# Shaping a minibinder against a PadR C-terminal domain

A glutamate stands out at this binding site, placing its negative charge beside a methionine and a pair of alanines on the same helix. It belongs to the target, a transcription regulator PadR C-terminal domain-containing protein from Chloroflexota.

Target sequence, possibly one domain of the protein: MSAVLGKLKQLEKYVTLTGGTSHDPVLELALGKLVSREAIQLERQKARLQAQLEIFEQQYGMNTDVFYARFEQGELGDKMDFIEWAATCEMVGNLEKQLAALGTEKSDLQ

Starting minibinder, 64 residues: MASRRRARGGRGYRKEFMALMREIKRQRASPEEIVEIVEEFTREFDDPEQLPRYLSIVFLYVAQ

Here is the predicted structure of the unmutated complex.
């Protein structure tokens, strides 16, 4: 993993130098598969964490958005479940940011 | 023998643990550093039996 960013920078330089169009459909396909594979893994992780959020919601009879607001305001006691629930909420948010980065074709990062 | 959590005034240990966990992730702390940091945190609570659960949460959190 430590070498991944270096390889991506090498590919960026290569594509920039070659002008980038119609040259290499194999490279485009391979990069697309890499991005798709990563997105699939992130979606699986997100689905598992969302299922855990649903379990907490059923257990406590409270929507996660309401829970998180109360947790941040200190309205809830010091219970380990609440720490885990809040951490899970943040992990889902981070996965959503990562998924957006992988699918940025229509977003701000053209 | 006042609890350190109560000495922090209107801030419960929940927010302190969340901030600690975010910092552990940002630093990219090693597994050994994570254990040391979380052990020290649980000593400040009167709650050593929760250590495995805290560790599980932190390791999962840094992986996301």
């Amino acid at each position: 993993m430590s070498a991944v960013l270096g390889k991506l920078k090498q590919l960026e330089k290569y594509v920039t130098l070659t002008g980038g169009t119609s040259h290499d459909p194999v490279l485009e396909l391979a990069l697309g598969k890499l991005v798709s594979r990563e997105a699939i893994q992130l979606e699986r992780q997100k689905a598992r964490l969302q299922a855990q959020l649903e379990i907490f919601e059923q257990q406590y009879g409270m929507n996660t958005d309401v829970f998180y607001a109360r947790f941040e305001q200190g309205e809830l006691g010091d219970k380990m479940d609440f720490i885990e629930w809040a951490a899970t909420c943040e992990m889902v948010g981070n996965l959503e940011k990562q998924l957006a980065a992988l699918g940025t074709e229509k977003s701000d990062l053209q | 023998m006042a609890s350190r959590r109560r000495a922090r005034g209107g801030r419960g240990y929940r927010k302190e643990f969340m901030a600690l966990m975010r910092e552990i992730k940002r630093q990219r702390a090693s597994p050994e550093e994570i254990v040391e940091i979380v052990e020290e945190f649980t000593r400040e609570f009167d709650d050593p039996e929760q250590l495995p659960r805290y560790l599980s949460i932190v390791f999962l959190y840094v992986a996301q």

That glutamate is target E90. The binder meets the surrounding surface mainly through helices 1 and 3. All structures here are predicted, and each substitution's effect is inferred from the computed interface rather than measured.

## 1. Y54→W

Binder Y54, in helix 3, rests against target M80 and I83. With tryptophan here, the mutant ranks far lower than the starting design, which remains the current lead. No reliable pose emerges, but the larger ring may simply not fit.

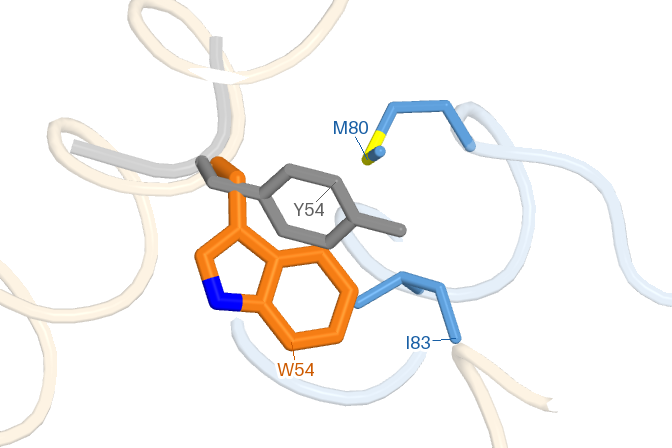
Y54→W beside target M80 and I83, with the old side chain gray, the new one orange and target residues blue. These views use one predicted model apiece and draw its polar contacts as dashes; the description keeps to bonds found in a majority of the models.

## 2. I57→R + L60→I

Further along helix 3, binder I57 touches target M80 and E84, while binder L60 meets target M91. The pair ranks far lower and is dropped. The binder cannot be placed with confidence, and this mutant alone cannot show which substitution is responsible.

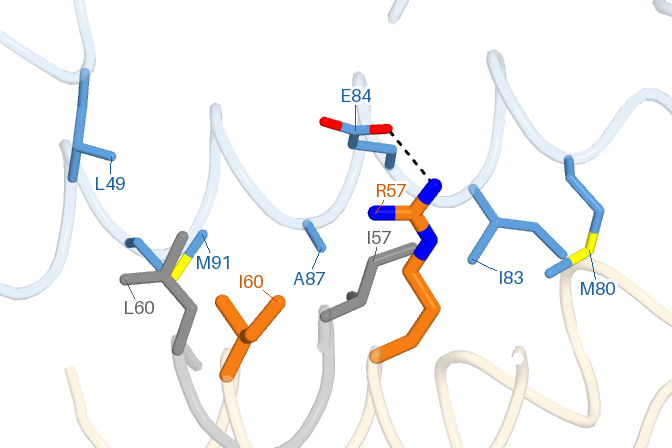
I57→R + L60→I with target M80, E84, A87 and M91.

## 3. L60→I

Binder L60, the neighbour of target M91, now changes alone. The result ranks lower, so leucine stays. I60 still reaches M91, although binder R53 loses its packing against target D81. Isoleucine branches closer to the backbone, which may suit this helical position less well.

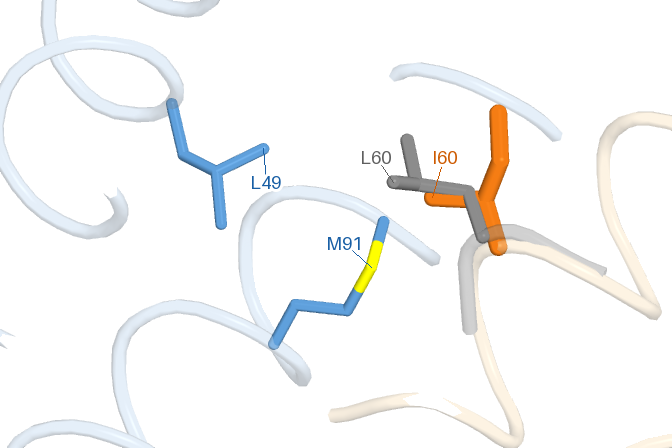
L60→I near target L49 and M91.

## 4. R22→L + Q50→M

Binder R22, in helix 1, forms a salt bridge with target E90, and binder Q50, in helix 3, grazes target M80. This mutant ranks far below the current lead and has no dependable pose. Losing the charge pair is a plausible cause, though the methionine may also contribute.

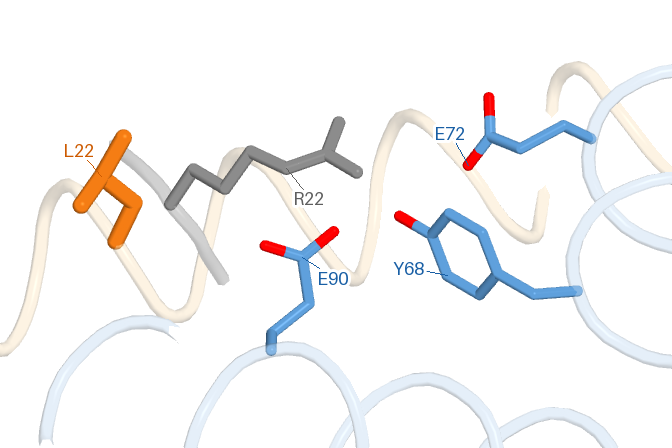
R22→L with target Y68, E72 and E90.

## 5. R14→W

In helix 1, binder R14 lies against target F71, D78 and I83 and hydrogen-bonds to the backbone of target L76. Tryptophan ranks lower and is not kept. It retains the same packing partners, but its hydrogen bond goes to D78 instead of L76. A flexible, positive side chain probably suits this acidic loop better.

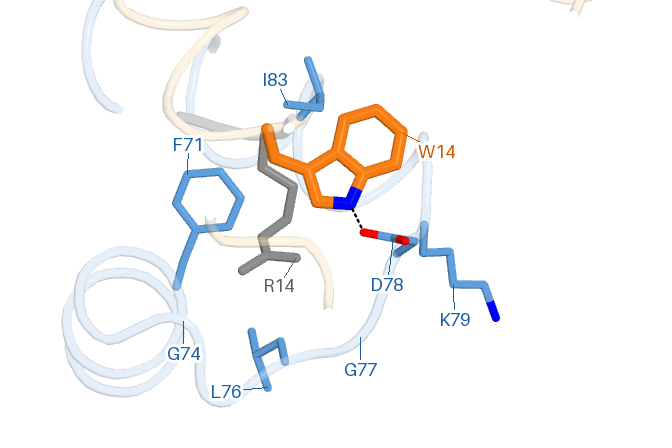
R14→W among target F71, L76, D78 and I83.

## 6. Y61→K

Binder Y61, in helix 3, hydrogen-bonds to target E90 and leans on target M91. Lysine sends the design far lower in rank, with no trustworthy pose, so tyrosine stays. Although lysine could pair with glutamate, it likely cannot replace a ring that covers nonpolar surface while positioning a hydroxyl.

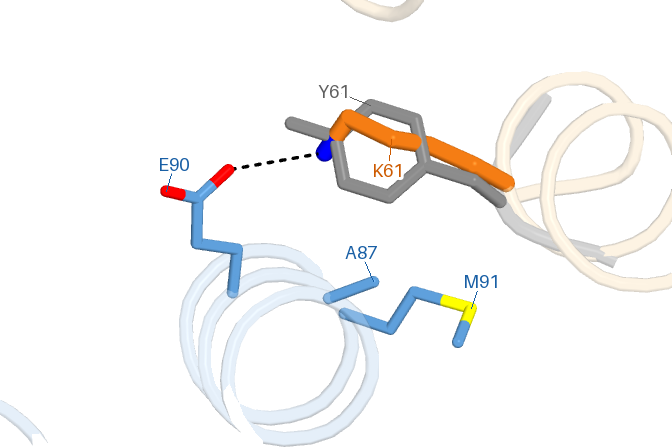
Y61→K facing target A87, E90 and M91.

## 7. Y54→G

This substitution removes the binder side chain lying against target M80 and I83. The rank is about the same, and the current lead stands. G54 makes no lasting target contact. Taken with the tryptophan mutant, this suggests that the ring is dispensable but extra bulk is poorly accommodated.

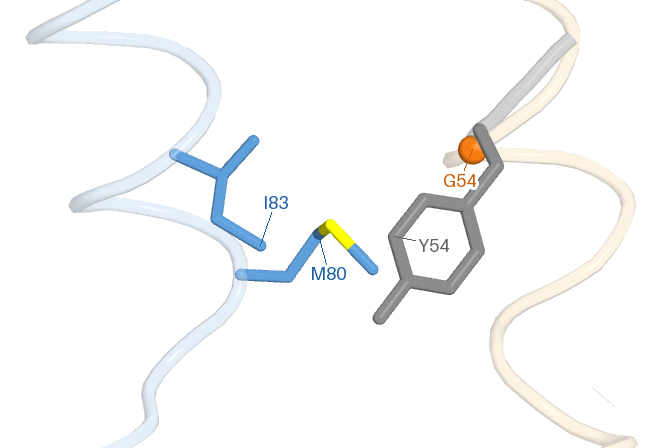
Y54→G beside target M80 and I83.

## 8. R22→I + R53→Q

Binder R22 pairs with target E90, while binder R53, in helix 3, touches target M80 and forms salt bridges with D81 and E84. Replacing both ranks lower, so the arginines remain.

I22 only brushes E90, and Q53 keeps just the M80 contact. Hydrogen bonds also disappear between binder Y61 and target E90, and between the binder's Q64 backbone and target Q98. Poorer charge matching is the likely cost, though it cannot be assigned to either position.

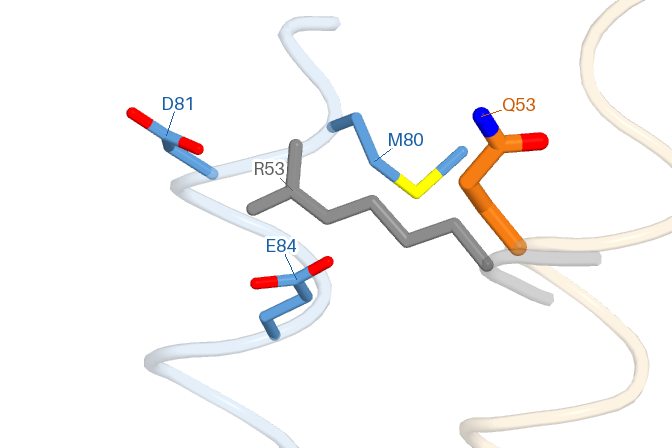
R53→Q with target M80, D81 and E84.

## 9. Q64→N

The binder's last residue, Q64, sits in a loop, touching target M91 and hydrogen-bonding through its backbone to target Q98. The asparagine mutant ranks higher and becomes the current lead.

N64 keeps the M91 contact and both touches and hydrogen-bonds to target Q45, while its backbone now bonds to target N94. Elsewhere, binder R14 gains a backbone hydrogen bond to target D78, and binder R53 loses packing against target D81. The shorter amide seems to seat the chain end better among these polar groups.

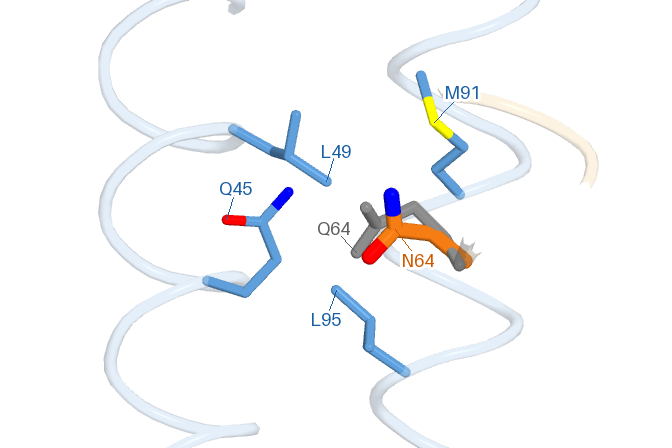
Q64→N near target Q45, L49, M91 and L95.

## 10. G9→R + Q50→N

Binder G9, in helix 1, has no persistent target contact, and binder Q50 only skims target M80. Together the substitutions rank higher, and both join N64 in the current lead. The contacts do not explain why: R9 finds no steady partner, and N50 still just skims M80. Replacing glycine might stabilize the helix, or added positive charge might complement the acidic site, but neither substitution is tested alone.

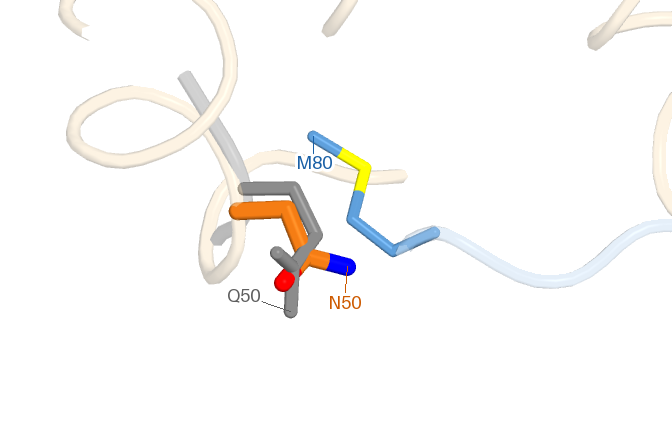
Q50→N beside target M80.

## 11. R6→K + G12→S

In helix 1, binder R6 has no stable target partner, and binder G12 brushes target D78. The mutant ranks about level with the current lead and is not carried forward. K6 stays free of the target, while S12 hydrogen-bonds to D78. Such a bond at the rim may do little more than replace one with water.

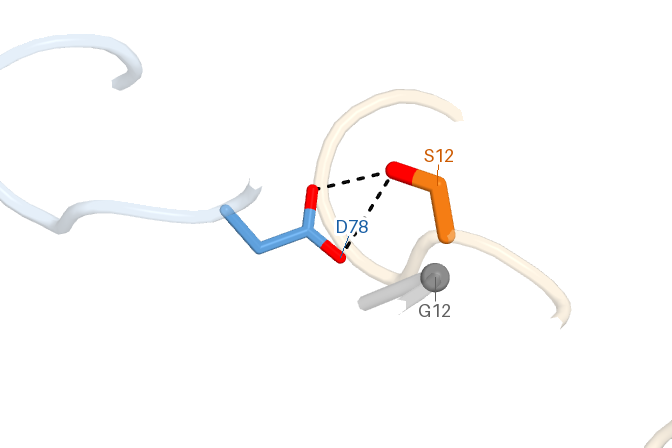
G12→S next to target D78.

## 12. I57→R

In the current lead, binder I57 lies against target E84. Arginine ranks lower, so isoleucine is retained. R57 adds a salt bridge to E84 and binder F17 gains contact with target M80, but binder M21 loses target A87. A compact nonpolar residue apparently fits better than a long charged one, consistent with mutant 2.

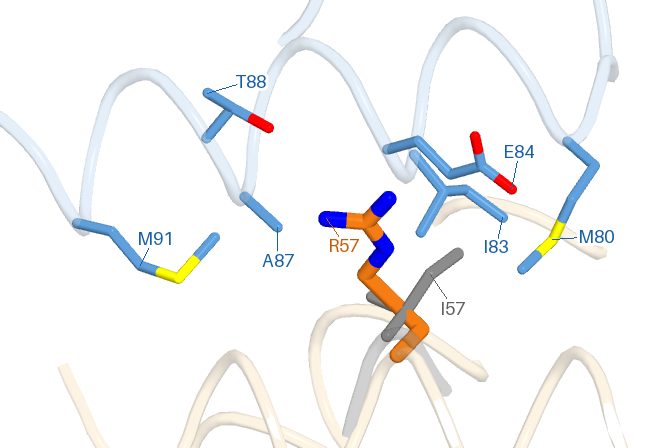
I57→R among target M80, I83, E84 and A87.

## 13. M1→L

Binder M1 lies in the opening loop and has no regular contact with the target. Leucine leaves the rank essentially unchanged and is not adopted. L1 is equally detached. Binder K15 gains a hydrogen bond to the target F71 backbone, and binder M18 reaches target A87 and E90, perhaps through small variations in the modelled pose.

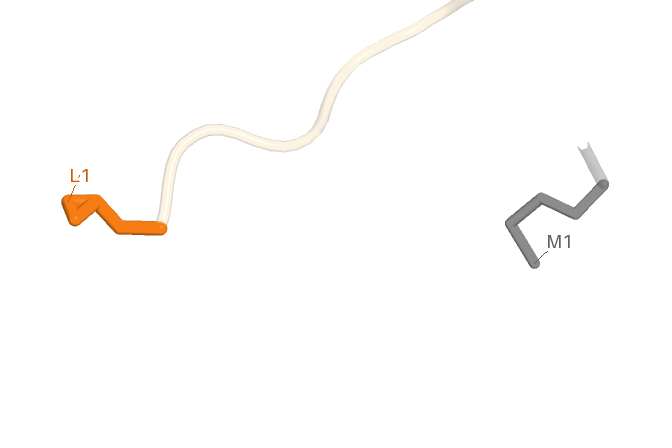
M1→L, with the old binder laid onto the new pose and no target residue close enough to draw.

## 14. R11→H

Binder R11, in helix 1, makes only glancing contact with target D78. Histidine ranks much the same, leaving the current lead in place. H11 has no consistent target contact, and binder Y61 loses packing against target E90. Position 11 appears to contribute little.

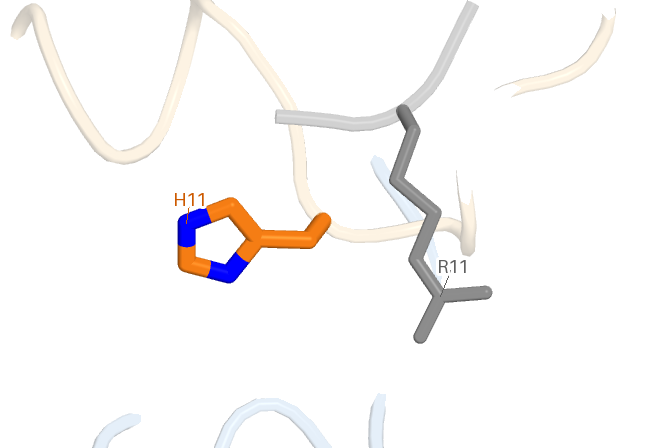
R11→H, with the old binder overlaid on the new pose and no target residue near enough to show.

## 15. M18→L

Binder M18, in helix 1, nestles against target F71 and A86 in the current lead. The rank hardly moves with leucine, and methionine stays. L18 touches target A87 and E90 instead, while binder M21 loses its packing with A87 and binder Y61 with E90. This patch seems to accept either nonpolar side chain.

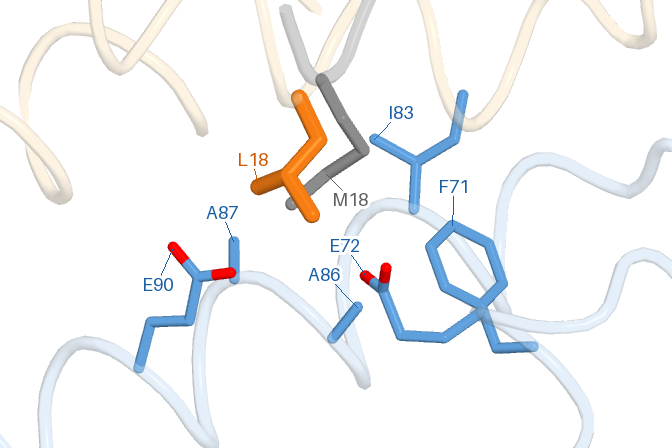
M18→L with target F71, A86, A87 and E90.

## 16. F17→S

Binder F17, also in helix 1, contacts target I83. Serine ranks about equally, so the current lead is unchanged. S17 still touches I83, though binder R14 no longer does. The aromatic ring is apparently not essential.

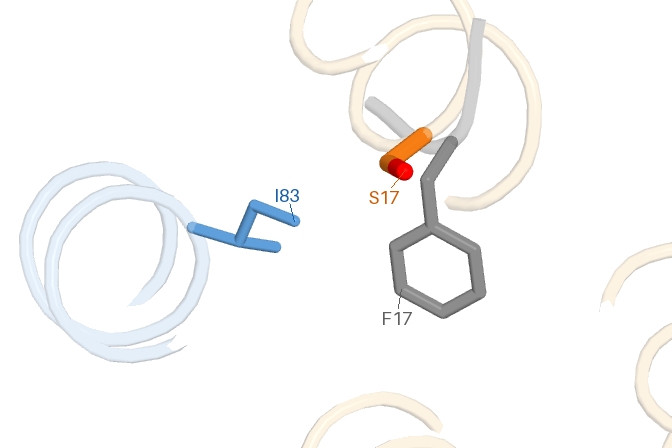
F17→S beside target I83.

## The final design

The best design is mutant 10, which carries G9→R + Q50→N + Q64→N. It ranks far higher than the start, and its interface is predicted with confidence.

Final sequence: MASRRRARRGRGYRKEFMALMREIKRQRASPEEIVEIVEEFTREFDDPENLPRYLSIVFLYVAN

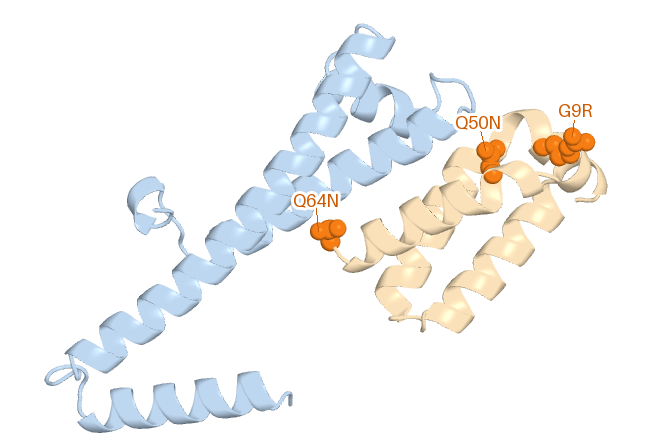
The whole final complex, with the target pale blue, the binder pale orange and side chains that differ from the start as orange spheres.

## What this target wants

The predictions favor nonpolar contact along target F71, M80, I83, A87 and M91, with arginines facing the nearby acids. In the final model, binder R14 pairs with target D78, R22 with target E72 and E90, and R53 with target D81 and E84. Of these arginines, only R14 is tested alone.

On binder helix 3, the preferred residues are a compact isoleucine at 57, leucine at 60 and tyrosine at 61, whose ring meets target M91 and whose hydroxyl reaches target E90. At 64, the short amide of asparagine is favored beside target Q45 and N94. Binder R9 and N50 are favored as a pair, for reasons the contacts leave open. The binder tolerates leucine at 18 and much smaller residues at 17 and 54.

The predictions argue against tryptophan at binder positions 14 or 54, isoleucine at 60, and the tested combinations that remove R22. They also disfavor arginine at 57 and lysine at 61, so a nearby acid is not enough reason to trade a well-fitted side chain for a positive charge.